# Nanobody variants against a DUF2693 domain-containing protein

Target, a DUF2693 domain-containing protein: MKKKKKPASFHEALKKKWEIRIMLEKDYTEDAVLWMADRIESLIDYMQYGYALIAYYKQDGTFQFVKATLLPYEGYFHQEYDIQRIEGHIVYWDVELQAWRSFQLENFLEWRPIN

Starting nanobody, numbered sequentially rather than by an antibody scheme: QVQLQESGGGLVQPGGSLRLSCAASGFSSNVVLMSWVRQAPGEGREWVSAISYKTGRTYYADSVKGRFTIARDNVKNTLYLLMDSLKSDDTAVYYCARKERRPGTPRAITIWGQGTQVTVSS

Co-folded model of the target and the binder:
Amino acid sequence: MKKKKKPASFHEALKKKWEIRIMLEKDYTEDAVLWMADRIESLIDYMQYGYALIAYYKQDGTFQFVKATLLPYEGYFHQEYDIQRIEGHIVYWDVELQAWRSFQLENFLEWRPIN
Amino acid sequence: QVQLQESGGGLVQPGGSLRLSCAASGFSSNVVLMSWVRQAPGEGREWVSAISYKTGRTYYADSVKGRFTIARDNVKNTLYLLMDSLKSDDTAVYYCARKERRPGTPRAITIWGQGTQVTVSS
């Protein structure tokens, strides 16, 4: 066969867009970029059902460590959250500030669940 | 240091096809990413497509996805862009770019070719 065919998921195509954005904006290794895209996907999935602690840099270089969720999204915006609409910003409800904030996905560092 | 030379540009009708080549000369290691970037008259540079050196994973801008195919031949040290279903909006100078990570430095560098003109007109 000329090439191997594997099932495509809409998350695979979306993660490729995140990967190339990160690779163009940052000097990470390819392995790190692939890891980041997977972590971002899992973060967004988790925040729809729980609270996360997220580490990232603001565009000005300031380190941020935030308690975040997407739980109030439907109540506030009157529509379901749609991961496919992420163009380069990850939005979240900042629990401590009680406000919506966002960060550029290439500035993501890590997250973990909290309860 | 690596030098990049593009070829294969030209005049083509809408709906036509072209194949661009980018030959790399000189010695290089730790290639990370090979890319095509285009610049239309009076516009900034627009990233078109990329291929990872290590895994061969391919990336496409939405404006070209399904019409363009990036490929590489690491033995010949050549990068290709197969362009099908060309539109007038594809008219631009197309540049080959190569991102390399040098030993002992945390920063990657980008090496650019001279560019090749693609013109799509009826």

Every structure and outcome below reflects a computed view of the interface, not a laboratory measurement.

## Step 1: Ser52 to Asp

In the Ser52 to Asp variant, predicted recognition of the target was far poorer than in the starting design, which remained the baseline. Ser52, in CDR2, had hydrogen-bonded to target Glu30, whereas the variant could not be placed on the target with confidence. Aspartate probably fitted badly because it replaced a small hydrogen-bond donor with a negative charge beside another carboxylate.

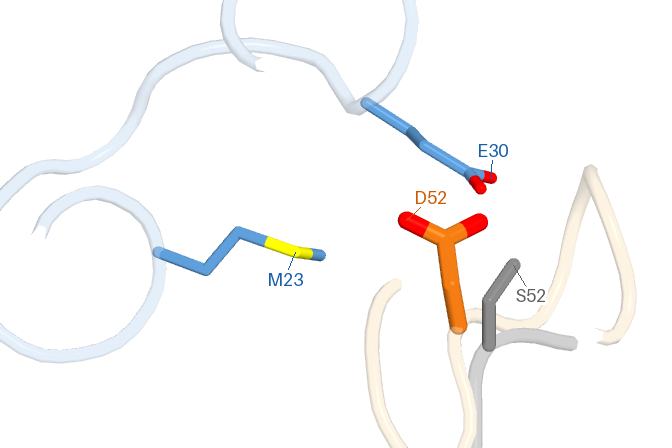
Ser52 (gray) to Asp (orange), with the variant overlaid on the earlier pose and target Met23 and Glu30 in blue. In every panel, a dashed line is a polar contact in that particular model; the text counts only contacts that most of the models share.

## Step 2: Thr58 to Trp

The effect of Thr58 to Trp on predicted binding was detrimental, and threonine was retained. This CDR2 residue had formed a backbone hydrogen bond with target Lys16. Such a bond needs no particular side chain, but a bulky indole may have disturbed the close approach it requires. The variant gave no reliable complex in which to check this.

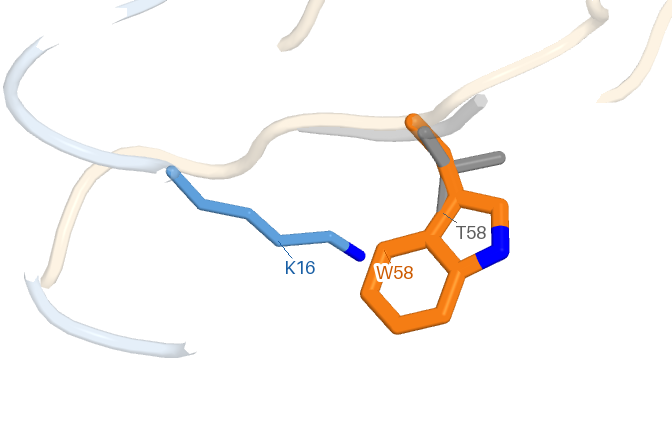
Thr58 to Trp, shown with target Lys16.

## Step 3: Arg101 to Asn

With Arg101 changed to Asn, predicted binding went down, and the baseline stood. Arg101 had reached from CDR3 to hydrogen-bond with the backbone of target loop residues Asp27 and Tyr28. The variant's placement was uncertain. Asparagine can also donate hydrogen bonds, but it may have been too short to span the gap.

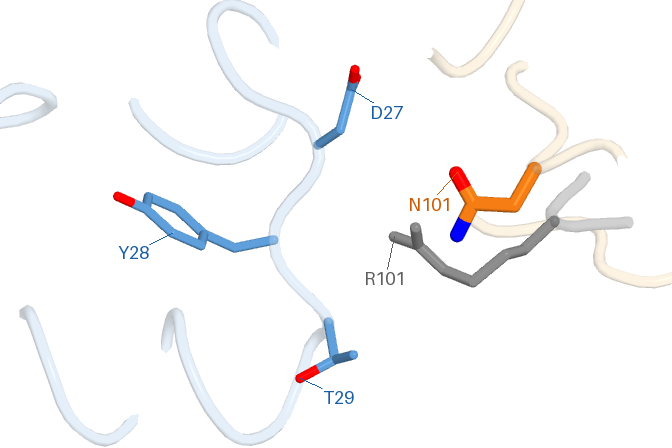
Arg101 to Asn, shown with target Asp27, Tyr28 and Thr29.

## Step 4: Val32 to Leu

Predicted affinity for the target improved after Val32 to Leu, and this variant became the baseline. In CDR1, valine had only grazed target Met23, and leucine lay just as lightly against target Asp27 and Tyr28.

The clearer differences were in CDR3. Binder Lys99 gained a hydrogen bond to the backbone of target Leu24, and binder Ala108 gained a backbone hydrogen bond with target Asp27, while binder Arg101 lost its bond to target Tyr28. Leucine may therefore have helped indirectly, by adjusting how CDR3 met the target.

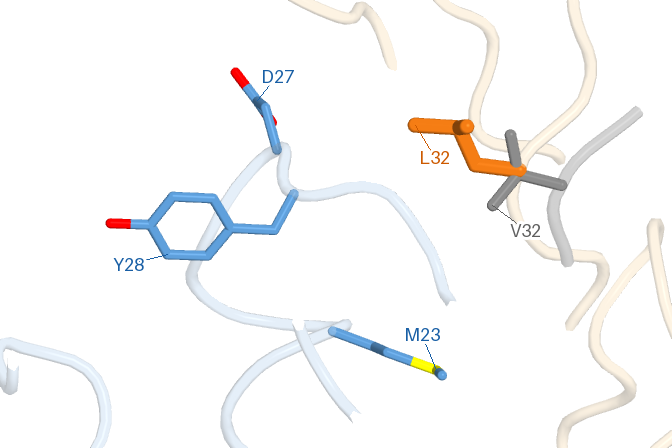
Val32 to Leu, shown with target Met23, Asp27 and Tyr28.

## Step 5: Lys99 to Arg

In the Lys99 to Arg variant, modelled recognition was poorer than in the baseline, so lysine stayed. This CDR3 residue had hydrogen-bonded to the backbone of target Met23, Leu24 and Lys26 and formed a salt bridge with target Asp27. No dependable binding mode emerged with arginine. Charge was conserved, which suggested that the broad, flat guanidinium suited this site at the end of a helix less well than a compact ammonium group.

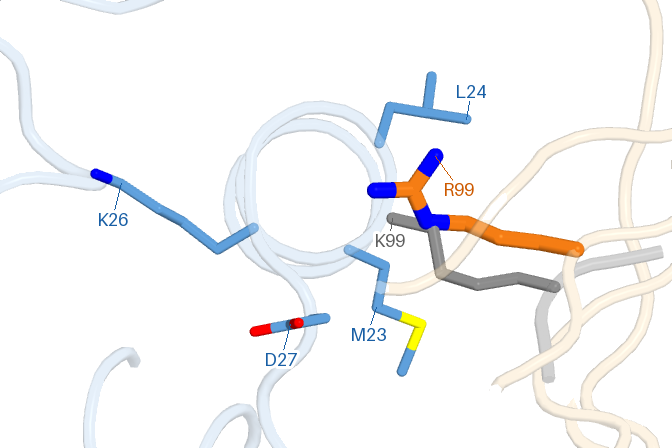
Lys99 to Arg, shown with target Met23, Leu24, Lys26 and Asp27.

## Step 6: Thr55 to Tyr

The effect of Thr55 to Tyr on predicted binding was strongly favorable, and the change was carried forward. In CDR2, threonine had rested against target Glu30, with both backbone and side-chain hydrogen bonds. Tyrosine kept the backbone bond, spread across target Glu30, Asp31 and Leu34, and hydrogen-bonded to Asp31. Binder Lys54 also gained a backbone hydrogen bond with target Glu30, while binder Arg57 lost its packing against target Lys16.

Wider coverage of the helix may have contributed, but this comparison could not separate the benefit of adding a ring from that of removing threonine's branched side chain.

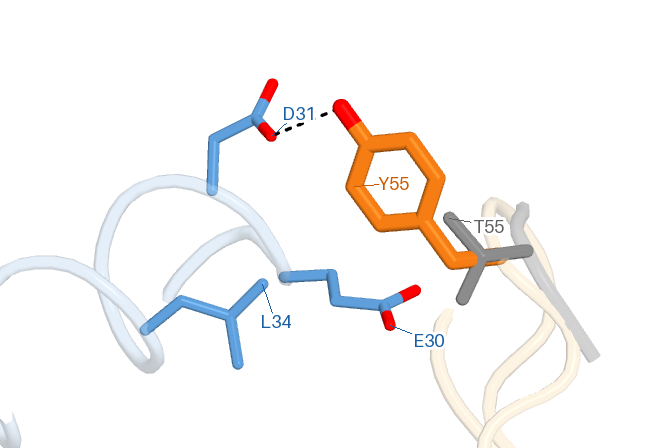
Thr55 to Tyr, shown with target Glu30, Asp31 and Leu34.

## Step 7: Tyr55 to Ser

With Tyr55 changed to Ser, predicted binding stayed about level, and the baseline kept tyrosine. Serine gave up the ring's contacts but formed backbone and side-chain hydrogen bonds with target Glu30. The accompanying shifts at binder Lys54 and Arg57 were reversed.

The ring thus appeared dispensable. Because serine bonded much as threonine had, the contacts did not explain the gap between them; threonine's extra methyl group may have been poorly accommodated.

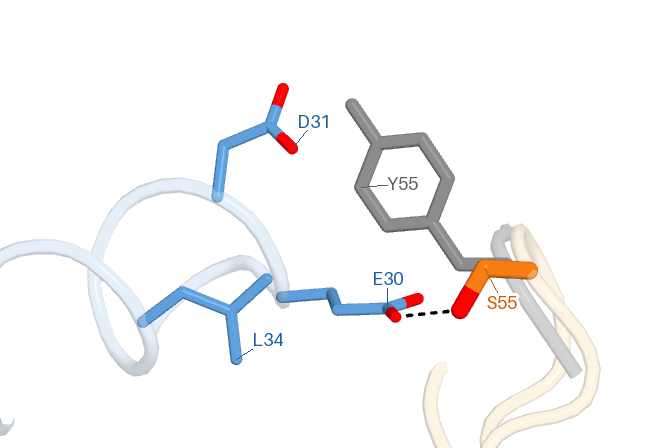
Tyr55 to Ser, shown with target Glu30, Asp31 and Leu34.

## Step 8: Tyr55 to Asn

Computed affinity was reduced after Tyr55 to Asn, and the change was dropped. Asparagine hydrogen-bonded to target Glu30 and lay against it, without tyrosine's contacts to target Asp31 and Leu34. Serine had lacked those too, so their loss was not a sufficient explanation. The amide may have fitted beside the glutamate less comfortably than a small hydroxyl.

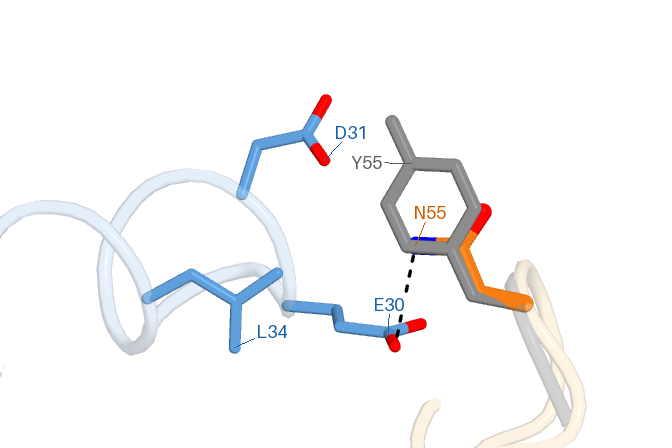
Tyr55 to Asn, shown with target Glu30, Asp31 and Leu34.

## Step 9: Arg107 to Ala

In the Arg107 to Ala variant, predicted recognition was about equal to that of the baseline, which was kept. Both residues at this CDR3 position made only glancing contact with target Asp27. Although arginine was near an acidic residue, it had formed no salt bridge, so shortening it apparently cost little.

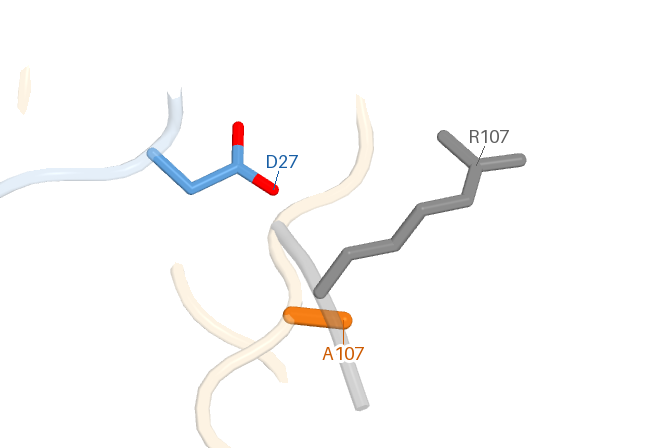
Arg107 to Ala, shown with target Asp27.

## Step 10: Tyr59 to Lys

The effect of Tyr59 to Lys on modelled binding was severely detrimental, and tyrosine was retained. From CDR2, it had lain across target Lys16, Glu19, Ile20 and Met23 and hydrogen-bonded to Glu19. Lysine kept only the packing with Ile20.

The surrounding interface also shifted. Binder Leu33 and Trp47 lost their packing against target Ile20, as did binder Ser52 against target Glu30. Instead, Leu33 met target Leu24, and binder Arg57 met target Lys16 and Ile20. A flexible, charged chain probably could not replace the broad aromatic surface that seated the binder on this helix.

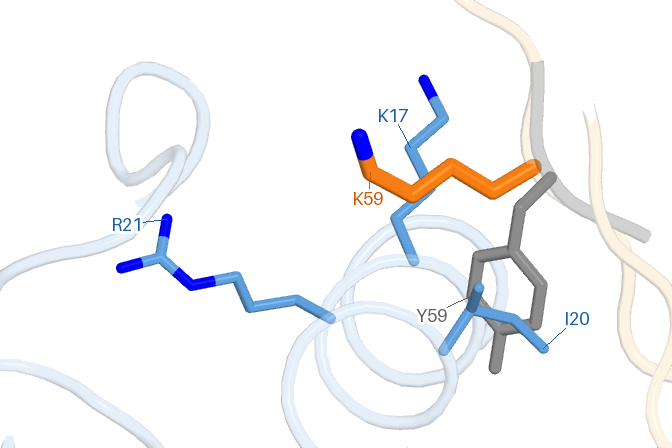
Tyr59 to Lys, with the old binder overlaid on the new pose and target Lys17, Ile20 and Arg21 shown.

## Step 11: Leu33 to Asn

When Leu33 was changed to Asn, predicted binding fell sharply, and the baseline stood. Leucine, in CDR1, had nestled against target Ile20 and Met23, whereas asparagine only brushed Met23. Binder Lys99 also lost its bond to the backbone of target Leu24. A polar amide was probably a poor partner for this hydrophobic patch, despite its similar size.

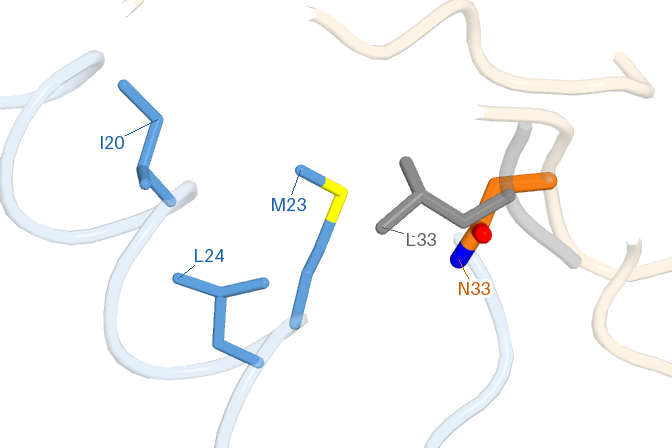
Leu33 to Asn, shown with target Ile20, Met23 and Leu24.

## Step 12: Arg57 to Ser

Predicted affinity was greatly reduced after Arg57 to Ser, so arginine stayed. In the baseline, this CDR2 residue formed salt bridges with target Glu12 and Glu19 and leaned on target Leu34, although it lay near the like charge of target Lys16. Serine merely skimmed target Lys16, Glu19 and Ile20. Losing arginine's reach and charge pairing seemingly outweighed any relief from repulsion.

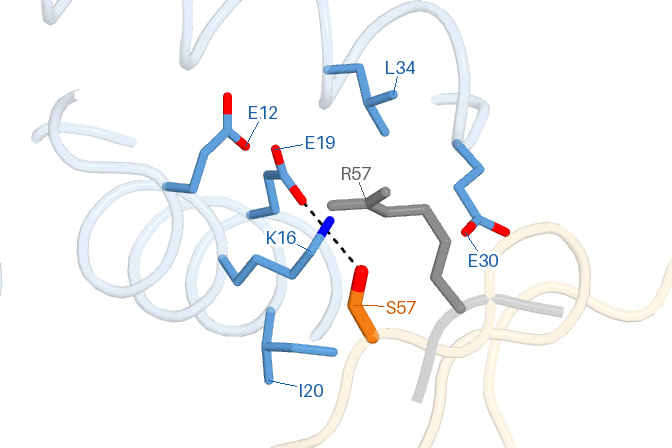
Arg57 to Ser, shown with target Glu12, Lys16, Glu19, Ile20, Glu30 and Leu34.

## Step 13: Arg107 to Gly

In the Arg107 to Gly variant, computed recognition roughly matched that of the baseline, and the change was not adopted. Glycine, like arginine, had only marginal contact with target Asp27. Together with the alanine result, this suggested that the side chain at this CDR3 position contributed little.

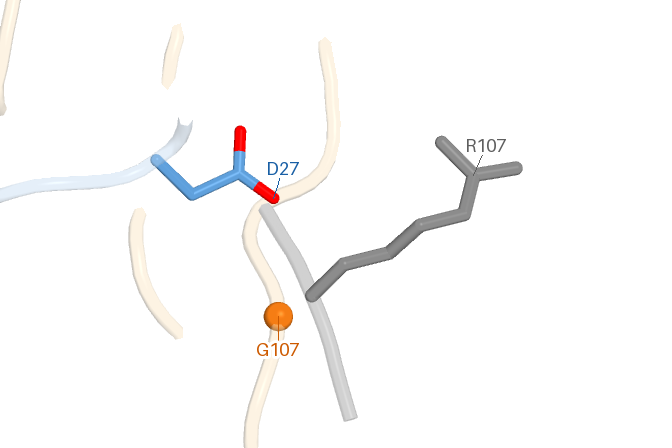
Arg107 to Gly, shown with target Asp27.

## Step 14: Thr110 to Trp

The effect of Thr110 to Trp on predicted binding was favorable, and the variant became the baseline. Threonine had made no consistent contact from this CDR3 position, whereas tryptophan reached target Leu24 and settled against it. Binder Leu33 lost its packing with target Ile20, and binder Lys99 lost its bond to the backbone of target Leu24. Covering the leucine with a large, mostly nonpolar ring probably more than repaid those losses.

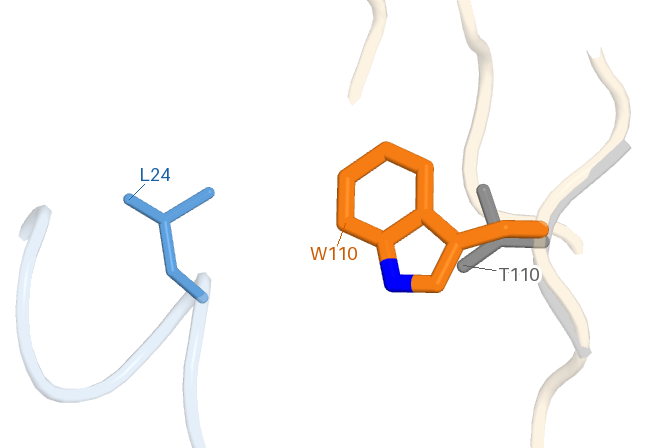
Thr110 to Trp, shown with target Leu24.

## Step 15: Lys99 to His

With Lys99 changed to His, modelled binding went down, and lysine was kept. Histidine rested against target Asp27 but lacked lysine's salt bridge to it and the hydrogen bonds to the backbone of target Met23 and Lys26. Asp27 gained packing from binder Leu32 and a salt bridge from binder Arg101, apparently without making up the difference. Being shorter and largely uncharged, histidine probably could not stand in for the ammonium group.

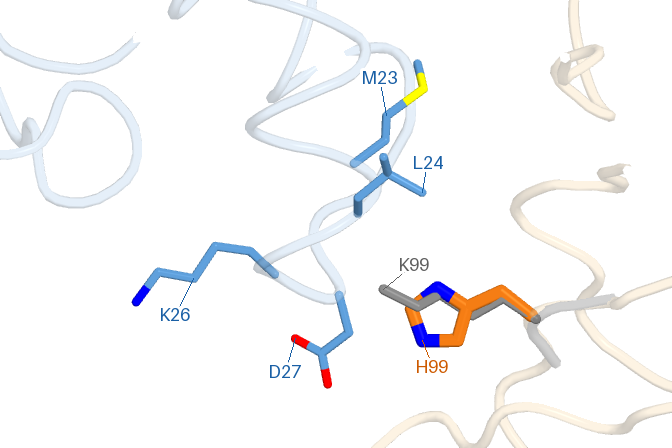
Lys99 to His, shown with target Met23, Leu24, Lys26 and Asp27.

## Step 16: Ser52 to Val

Expected affinity was greatly reduced after Ser52 to Val, and the baseline stood. Serine had sat against target Glu30 and hydrogen-bonded to it, while the variant yielded no trustworthy arrangement on the target. Valine, like aspartate, is larger than serine and has no hydroxyl, which suggested that this CDR2 site needed a small hydrogen-bond donor.

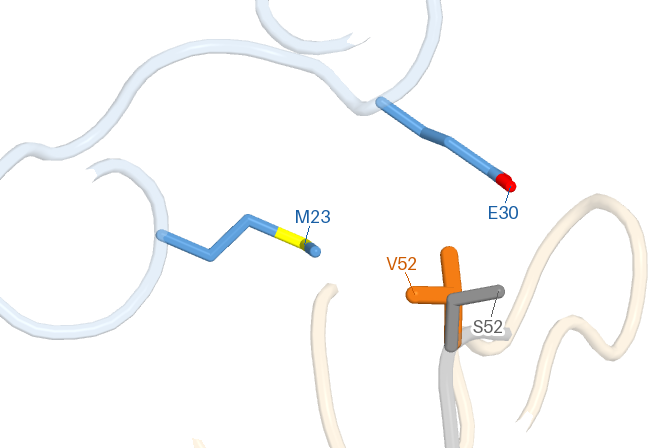
Ser52 to Val, shown with target Met23 and Glu30.

## Final design and the target's preferences

The best design carried Val32 to Leu, Thr55 to Tyr and Thr110 to Trp. Its interface was modelled with confidence, and its predicted binding was far better than that of the start.

Final sequence: QVQLQESGGGLVQPGGSLRLSCAASGFSSNVLLMSWVRQAPGEGREWVSAISYKYGRTYYADSVKGRFTIARDNVKNTLYLLMDSLKSDDTAVYYCARKERRPGTPRAIWIWGQGTQVTVSS

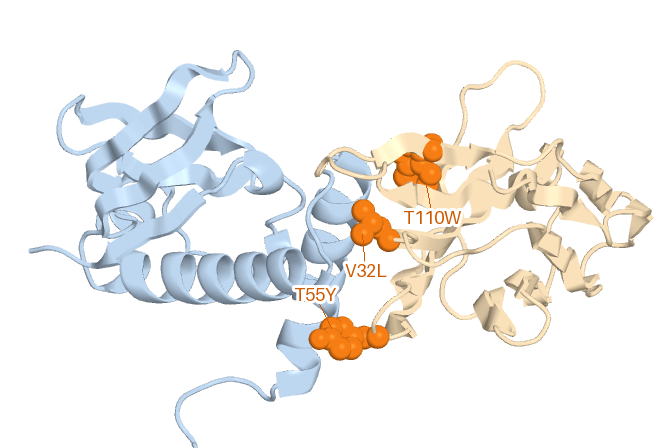
The final complex, with the target in pale blue, the binder in pale orange and the side chains that differ from the start as orange spheres.

The predictions favored aromatic or aliphatic cover for the target's hydrophobic patch of Ile20, Met23 and Leu24, supplied by binder Leu33, Tyr59, Trp110 and framework Trp47. Around that patch they favored well-matched polar groups on the binder: a small hydroxyl at position 52 for target Glu30, a long cation at 57 for target Glu19, lysine at 99 for target Asp27 and the nearby backbone, and arginine at 101 for the target loop's backbone.

Elsewhere on the binder, tyrosine and serine served about equally at position 55, leucine was preferred to valine at 32, and position 107 tolerated losing its side chain. The predictions disfavored an amide at 33, a charged chain in place of the ring at 59, acidic or branched residues at 52, threonine or asparagine at 55, shortening at 57 or 101, a bulky ring at 58, and even the charge-conserving arginine at 99.